An aspartate on a short helix sits at one end of this site on the target, a HIT domain-containing protein from Chloroflexota. Beyond it runs a loop carrying isoleucines and glutamates. The binder is an antibody Fv, with its heavy chain (HC) and light chain (LC) each numbered sequentially. All structures and effects on binding here are computed, and none has been tested by experiment.

Target: MSTKCIFCDIRDGIIESEIIFENDSCFVINDIEPKASIHMLVIPKKHVNLITEFSNIDFDIFNDLFKAISSCSKISNINSSGYRVSINQGKNSGQMVDHLHLHLLGGNQLGEMV

Starting design: VH: QVQLVESGPGLVQPSQSLSITCTVSGFSLTDYALHWVRQSPGKGLEWLGVIGRGGSTAYNAAFISRLSITKDNSKSQVFFKMNSLQPNDTAVYYCDRMYPSPNEPPYWGQGTLVTVSA VL: DVLMTQSPLSLPVSLGDQASISCRSSQTLLNFQGLTFLEWYLQKPGQSPKLLIYKVSNRYYGVPDRFSGSGSGTDFTLKISRVEAEDLGVYYCFQKSHHPRTFGGGTKLEIK

Structure prediction before any mutation:
């Protein structure tokens, strides 16, 4: 019986996936429906979701998430050409998985913010 | 050095429960998923289930009603329990270490033979 | 469940021969991400299976280049260009694309 969270199942090795990068607090995978030539999801290992519900300790997660953003931008060669980081929270943002994840987008000219 | 050692009862009576402990060394259960596979002459290799490095579980549907996998990270032990054994459950039972990335190999234990008397 | 069918069940060879082993799945092994997780294992007597090929065609570290994997969708092949004595044993294909993970029935590579 798998969990109800796909990112937790990927983290745990329940669902087979190719993990591009990993550090102590997070892992990175390619988005299944990319919106740019580079489209990665940077995902904390801890199952957390809405930033508005974070405890003080939960905010420490962002340190490792942004370290992963820095490393993955260099690995994919978008650090000089430019990239966008976005976080979708809640229904109006289009969030589909209730587990915090940062989108790393780049590799081509990106569209407007909205 | 990575080791996985299965410890089981050897012989089980029909309708009884099977308990196998997989004791691991050389790595942490918080870093790797641990899978269970059995091998029998009649059905060959069968994947039974997994406990992920974060503690999530998934089971082969054929076994889900009678199989439970748990672990104790601090003891480096994974526990396999299967109820209601029958003679066709006679097999060698393996625990396997796998990383969440498919690019790393599994490490298999040596296996433990479980015989269910007819 | 995804049924994995191997052929032949037994493959007698002479040393130095080329060998070819087939594995067919009852449904496509493309997963929800468009990835194919098909593996090949060799099991020698008294040993647990050892990984040879992952993701259809990637040789695992230390596996000789006489082993090659190919295929897509539902049809997969393992080839051994020149069989050596250490290659004898039972070969299994294994899919991890779908739950539950499933093995093929095995192909015994043996001397004529």
């Amino acid at each position: 019986m798998s969990t109800k969270c796909i990112f937790c199942d990927i983290r745990d090795g329940i669902i087979e996936s190719e993990i591009i990068f990993e550090n102590d607090s997070c892992f990175v995978i390619n988005d299944i429906e990319p919106k740019a030539s580079i489209h990665m999801l940077v995902i904390p290992k801890k199952h957390v979701n809405l930033i508005t519900e974070f405890s003080n300790i939960d905010f420490d997660i962002f340190n490792d998430l942004f370290k992963a953003i820095s490393s993955c931008s260099k690995i994919s060669n978008i650090n000089s050409s430019g990239y966008r980081v976005s976080i979708n929270q809640g229904k109006n943002s289009g969030q589909m998985v209730d587990h915090l994840h940062l989108h790393l987008l780049g590799g081509n000219q990106l569209g407007e913010m909205v | 050095q990575v080791q996985l050692v299965e410890s089981g009862p050897g012989l089980v009576q029909p309708s009884q429960s099977l308990s196998i402990t997989c004791t691991v060394s050389g790595f942490s259960l918080t870093d790797y998923a641990l899978h269970w596979v059995r091998q029998s002459p009649g059905k060959g290799l069968e994947w039974l289930g997994v406990i992920g490095r974060g503690g999530s579980t998934a089971y082969n549907a054929a076994f889900i009603s009678r199989l439970s996998i748990t672990k104790d990270n601090s003891k480096s032990q994974v526990f396999f329990k299967m109820n209601s054994l029958q003679p066709n459950d006679t097999a060698v039972y393996y625990c396997d270490r796998m990383y969440p990335s498919p690019n790393e190999p599994p490490y298999w234990g040596q296996g433990t033979l479980v015989t269910v008397s007819a | 469940d995804v049924l994995m069918t191997q052929s032949p069940l037994s493959l007698p060879v002479s040393l130095g021969d080329q060998a070819s082993i087939s594995c067919r799945s009852s449904q496509t092994l493309l997963n929800f991400q468009g990835l194919t997780f098909l593996e090949w294992y060799l099991q020698k007597p008294g040993q647990s299976p050892k990984l040879l090929i992952y993701k259809v065609s990637n040789r695992y570290y230390g596996v000789p280049d006489r082993f090659s994997g190919s295929g897509s969708g539902t049809d997969f092949t393992l080839k051994i260009s020149r069989v050596e004595a250490e290659d004898l044993g039972v070969y299994y294909c294994f899919q991890k694309s779908h739950h539950p993970r499933t093995f093929g029935g095995g192909t015994k590579l043996e001397i004529k």

In the starting model, HC Arg53, Gly54 and Ser56 of CDR-H2 hydrogen-bond to that aspartate, target Asp12. LC Lys96 and Arg101 form salt bridges with target Glu16, and LC Lys55 pairs with target Glu18. Each trial is compared with the reference, the best design up to that point.

In the first trial, swapping in HC G54K is predicted to leave the Fv an equally good binder. The glycine offers a backbone hydrogen bond to target Asp12, whereas the lysine packs against target Arg11 and Asp12 without forming a salt bridge. HC Ala33 gains contact with target Gly13, and LC Gln33 leaves target Ile32. There appears to be room for a long side chain, but the exchange brings no net gain, and the starting design remains the reference.

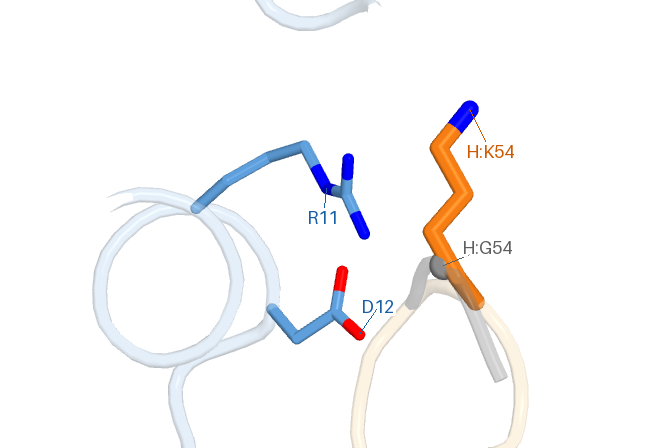
HC G54K beside target Arg11 and Asp12, with the old side chain in gray, the new one in orange and target residues in blue. Throughout, dashed lines are the polar contacts of just the one model drawn; only those that persist from model to model count as bonds in the text.

Introducing HC P100I is expected to leave binding intact. This CDR-H3 proline rests on target Arg11 and Gly13, while the isoleucine finds no steady contact. The hydrogen bond from HC Tyr99 to target Glu22 also goes, as does the packing of LC Gln33 on target Ile32. These contacts seem to contribute little. The mutation is not kept.

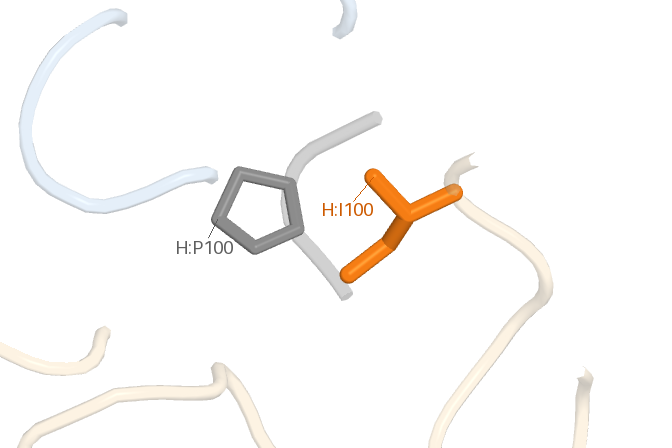
HC P100I, with the old binder laid onto the new pose and no target residue near enough to draw.

With HC R53L and LC F37W/K96L, the binder likely ranks far below the reference. HC Arg53 normally hydrogen-bonds to the backbone of target Arg11 and Asp12 and forms a salt bridge with Glu22, despite lying near the like charge of Lys45. LC Phe37 packs on target Glu16 and Ser17, and LC Lys96 pairs with Glu16. The variant has no reliable placement on the target. Removing positive charges that face acidic residues is a plausible cause, but the bulkier tryptophan may also matter. All three mutations are dropped.

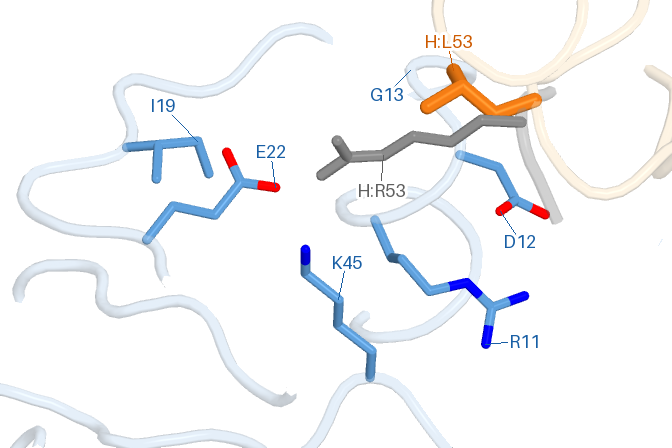
HC R53L with target Arg11, Asp12, Gly13, Ile19, Glu22 and Lys45.

Checked in silico, HC A33K/R53N/S56Y looks like a major downgrade. In the reference, HC Ala33 of CDR-H1 only grazes target Asp12, while Arg53 and Ser56 hydrogen-bond to it. Asparagine lacks the charge and reach of arginine, and lysine and tyrosine add bulk around the aspartate. No convincing pose emerges, so the loss cannot be traced to one mutation. The reference stands.

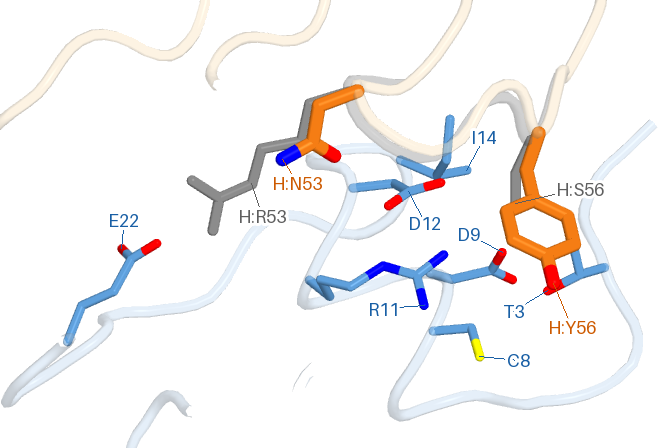
HC R53N/S56Y, laid onto the earlier design's pose, with target Thr3, Cys8, Asp9, Arg11, Asp12, Ile14 and Glu22.

The predicted consequence of HC T57L/Y59R is preserved binding. Both original CDR-H2 residues brush target Met1, and Thr57 also skims Ser2 and Ile14. Neither replacement holds a steady contact. Nearby, HC Ser56 gains packing on target Asp12 and HC Ala58 on Ile14, while HC Arg53 loses its backbone bond to Asp12. The mutated positions appear peripheral, and the pair is not carried forward.

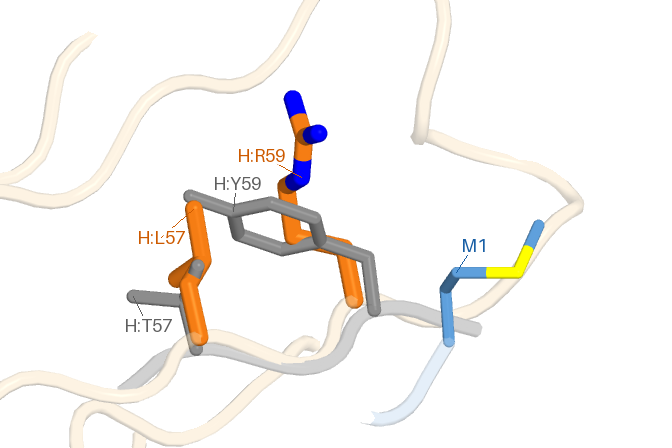
HC T57L/Y59R near target Met1.

Modeled binding under LC F32E/R101T is preserved. Phe32 in CDR-L1 packs on target Ile6, Ile15 and Ile32, and Arg101 in CDR-L3 bonds to Glu16 and the Gly13 backbone. The new glutamate lies near the like charge of target Glu18, and the threonine has no lasting contact. These changes look unfavorable and do not explain the result. The Fv also adopts a different pose, so the trial says little about what the original pose tolerates. The reference is unchanged.

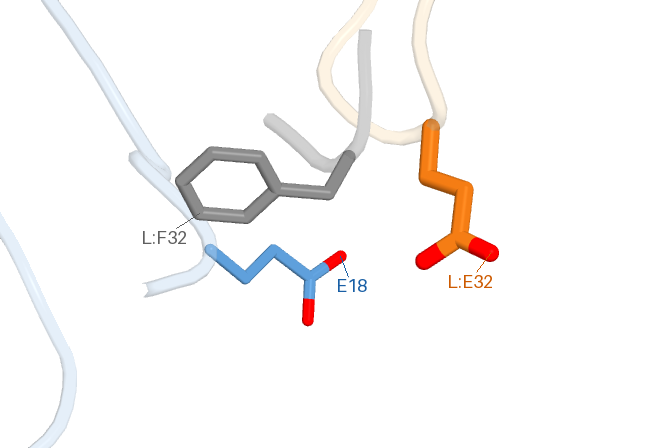
LC F32E near target Glu18, with the old binder laid onto the new pose.

Swapping in LC R101E is predicted to leave the Fv a weaker binder. The salt bridge to target Glu16 and the bond to Gly13 vanish, and the glutamate only skims target Ile14. LC His99 gains packing and a backbone bond at Ile14, and HC Ala33 meets Gly13. However, HC Tyr99, HC Pro100 and LC Gln33 lose their contacts with target Glu22, Gly13 and Ser17, respectively. A negative charge probably suits this acidic loop poorly, and the mutation is discarded.

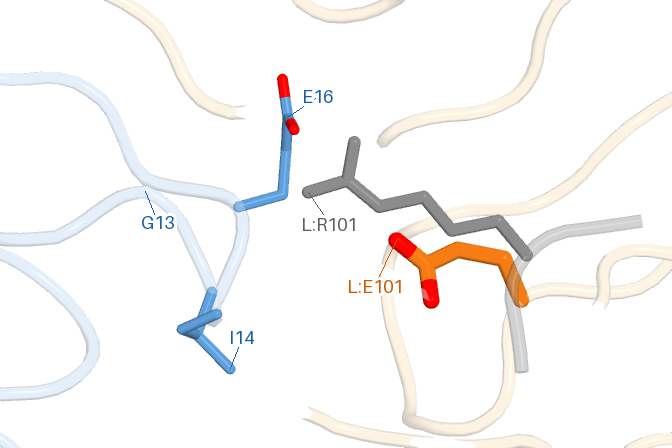
LC R101E with target Gly13, Ile14 and Glu16.

Introducing HC G54I is expected to leave binding about where it is. Like the lysine before it, isoleucine replaces the backbone bond to target Asp12 with packing on Arg11 and Asp12. HC Ala33 gains contact with target Gly13 as HC Pro100 loses it, and the HC Tyr99 bond to Glu22 and LC Gln33 packing on Ile32 also lapse. Bulk alone seems to earn nothing here, so the glycine stays.

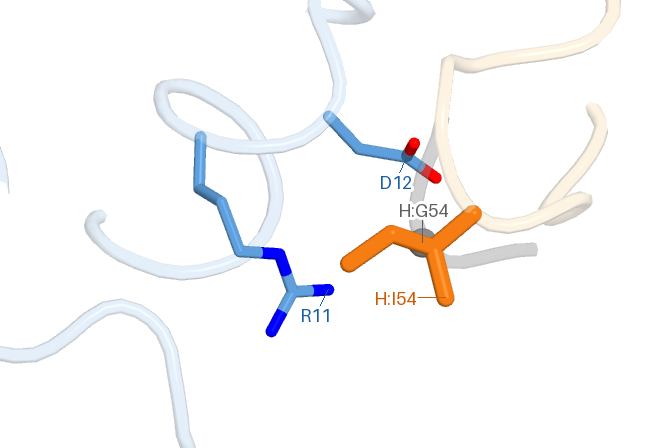
HC G54I beside target Arg11 and Asp12.

With HC G54S, the binder likely ranks above the reference. Serine retains the backbone bond to target Asp12 and adds side-chain hydrogen bonds to Arg11 and Asp12. Since lysine and isoleucine only pack here and bring no gain, the benefit probably comes from a small hydroxyl that can bond to these charged residues while leaving the backbone contact in place. This design becomes the reference.

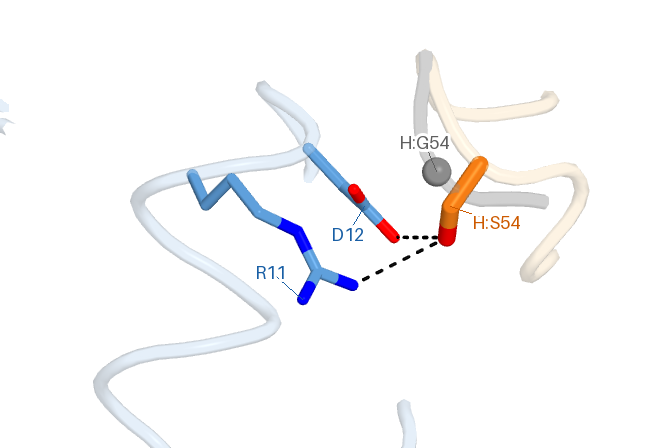
HC G54S beside target Arg11 and Asp12.

Checked in silico, HC V50W/S56N/A58V looks like a severe downgrade. In the reference, Val50 packs on target Ile14, Ser56 hydrogen-bonds to Asp12, and Ala58 lightly touches Ser2 and Ile14. Every replacement is larger, and the variant cannot be placed with confidence. Crowding between CDR-H2 and the target is a reasonable guess, though no mutation is tested alone. None is kept.

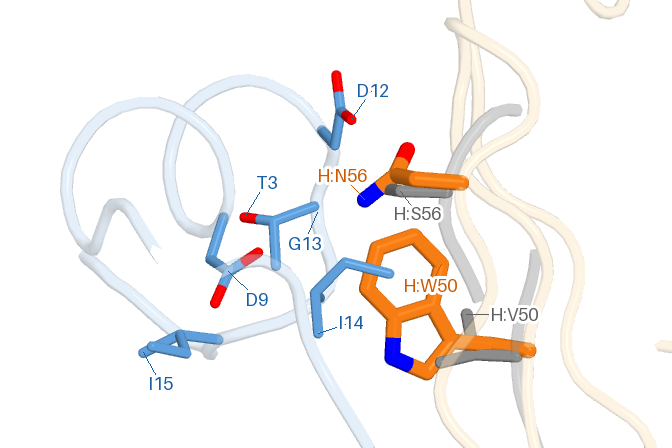
HC V50W/S56N, laid onto the earlier design's pose, with target Thr3, Asp9, Asp12, Gly13, Ile14 and Ile15.

The predicted consequence of HC G52L with LC R101A is greatly weakened binding. HC Gly52 lies just within reach of target Asp12 and Ile14, so a leucine may not fit. The alanine removes the charge that pairs with target Glu16. With no dependable pose to inspect, either change or both could be responsible. The reference keeps HC G54S as its only mutation.

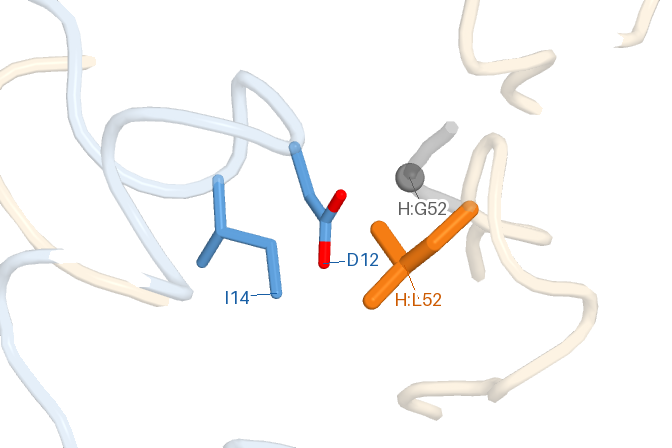
HC G52L near target Asp12 and Ile14.

Modeled binding under LC F37H is impaired. The CDR-L1 phenylalanine covers target Glu16 and Ser17, whereas the smaller, more polar histidine reaches only Glu16. HC Tyr99 also loses its bond to target Glu22 and HC Pro100 its packing on Gly13, though both losses occur without penalty under HC G54I. Reduced coverage of the loop is therefore the likelier explanation. The phenylalanine stays.

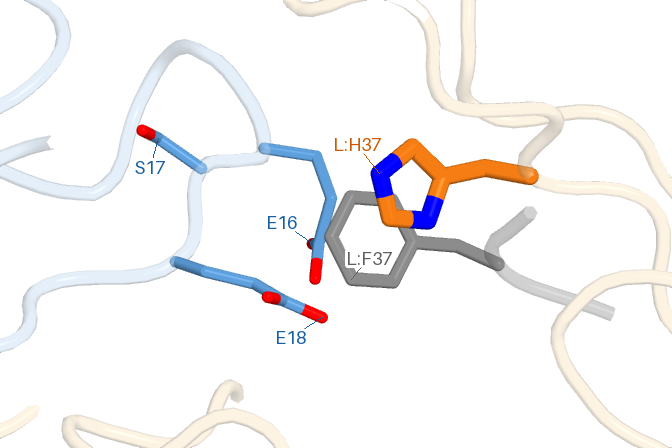
LC F37H with target Glu16, Ser17 and Glu18.

Swapping in HC A33P/Y99L and LC R101K is predicted to make the Fv a stronger binder. HC Pro33 packs on target Gly13 as the alanine does. HC Leu99 gives up the bond to target Glu22 and just reaches Glu16. LC Lys101 keeps the positive charge but trades the Glu16 salt bridge for light contact with Ile14 and Glu16. Meanwhile, LC His99 gains packing and a backbone bond at target Ile14, while HC Val50, HC Pro100 and LC Gln33 lose contacts with Ile14, Gly13 and Ser17, respectively. The contacts do not clearly explain the gain, and no single mutation can be credited. All three enter the reference.

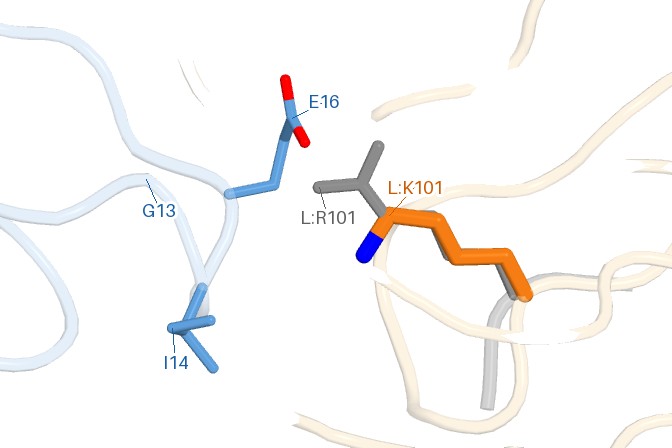
LC R101K with target Gly13, Ile14 and Glu16.

Introducing LC L35I/H99N is expected to raise binding. Ile35 in CDR-L1 packs on target Glu18, as the leucine does. Asn99 in CDR-L3 keeps the hydrogen bond to the target Ile14 backbone but sheds the histidine's packing. HC Val50 regains contact with Ile14, and LC Phe32 adds packing on target Ser17. The smaller amide may let the loop seat more closely, although the isoleucine could contribute too. Both mutations are kept.

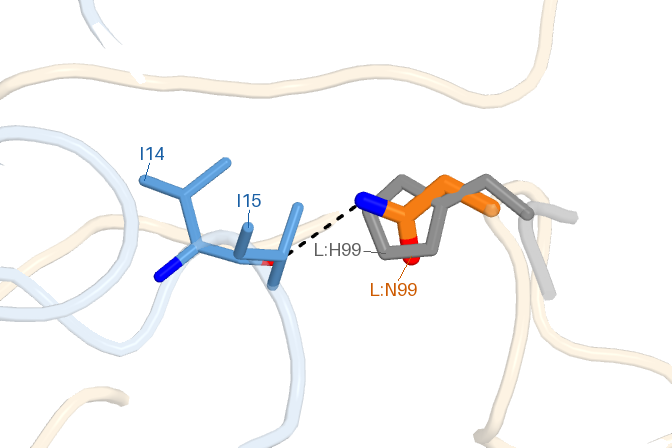
LC H99N with target Ile14 and Ile15.

The resulting design is the best overall. It carries HC A33P/G54S/Y99L and LC L35I/H99N/R101K, has a confidently modeled interface, and is predicted to bind far better than the start.

Final design: VH: QVQLVESGPGLVQPSQSLSITCTVSGFSLTDYPLHWVRQSPGKGLEWLGVIGRSGSTAYNAAFISRLSITKDNSKSQVFFKMNSLQPNDTAVYYCDRMLPSPNEPPYWGQGTLVTVSA VL: DVLMTQSPLSLPVSLGDQASISCRSSQTLLNFQGITFLEWYLQKPGQSPKLLIYKVSNRYYGVPDRFSGSGSGTDFTLKISRVEAEDLGVYYCFQKSHNPKTFGGGTKLEIK

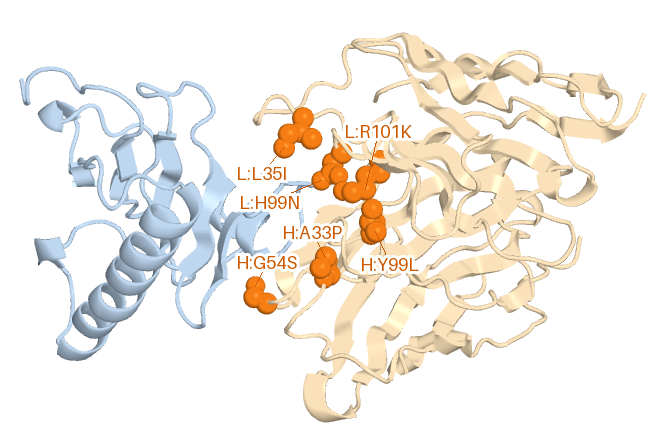
The whole final complex, with the target in pale blue, the binder in pale orange and side chains that differ from the start as orange spheres.

At target Asp12, the predictions favor small hydrogen-bonding side chains, supplied by HC Ser54 and Ser56, beside an arginine at HC 53 that reaches the Arg11 backbone and Glu22. Target Gly13 and Ile14 take compact nonpolar partners, HC Pro33 and Val50, and the Ile14 backbone bonds to LC Asn99 and Lys101. The acidic part of the loop suits positive charge, with LC Lys96 at Glu16 and LC Lys55 at Glu18. It also takes aromatic cover, with LC Phe37 over Glu16 and Ser17 and LC Phe32 against Ile10, Ile15 and Ser17. LC Asn31 and Gln33 add bonds to the loop backbone, and LC Ile35 packs on Glu18.

The predictions argue against glutamate at LC 101 and histidine at LC 37. Replacing HC Arg53 or enlarging HC 50, 52 or 56 also looks risky, though that evidence comes only from combined mutations. The changes tried at HC 57, 59 and 100 make little predicted difference.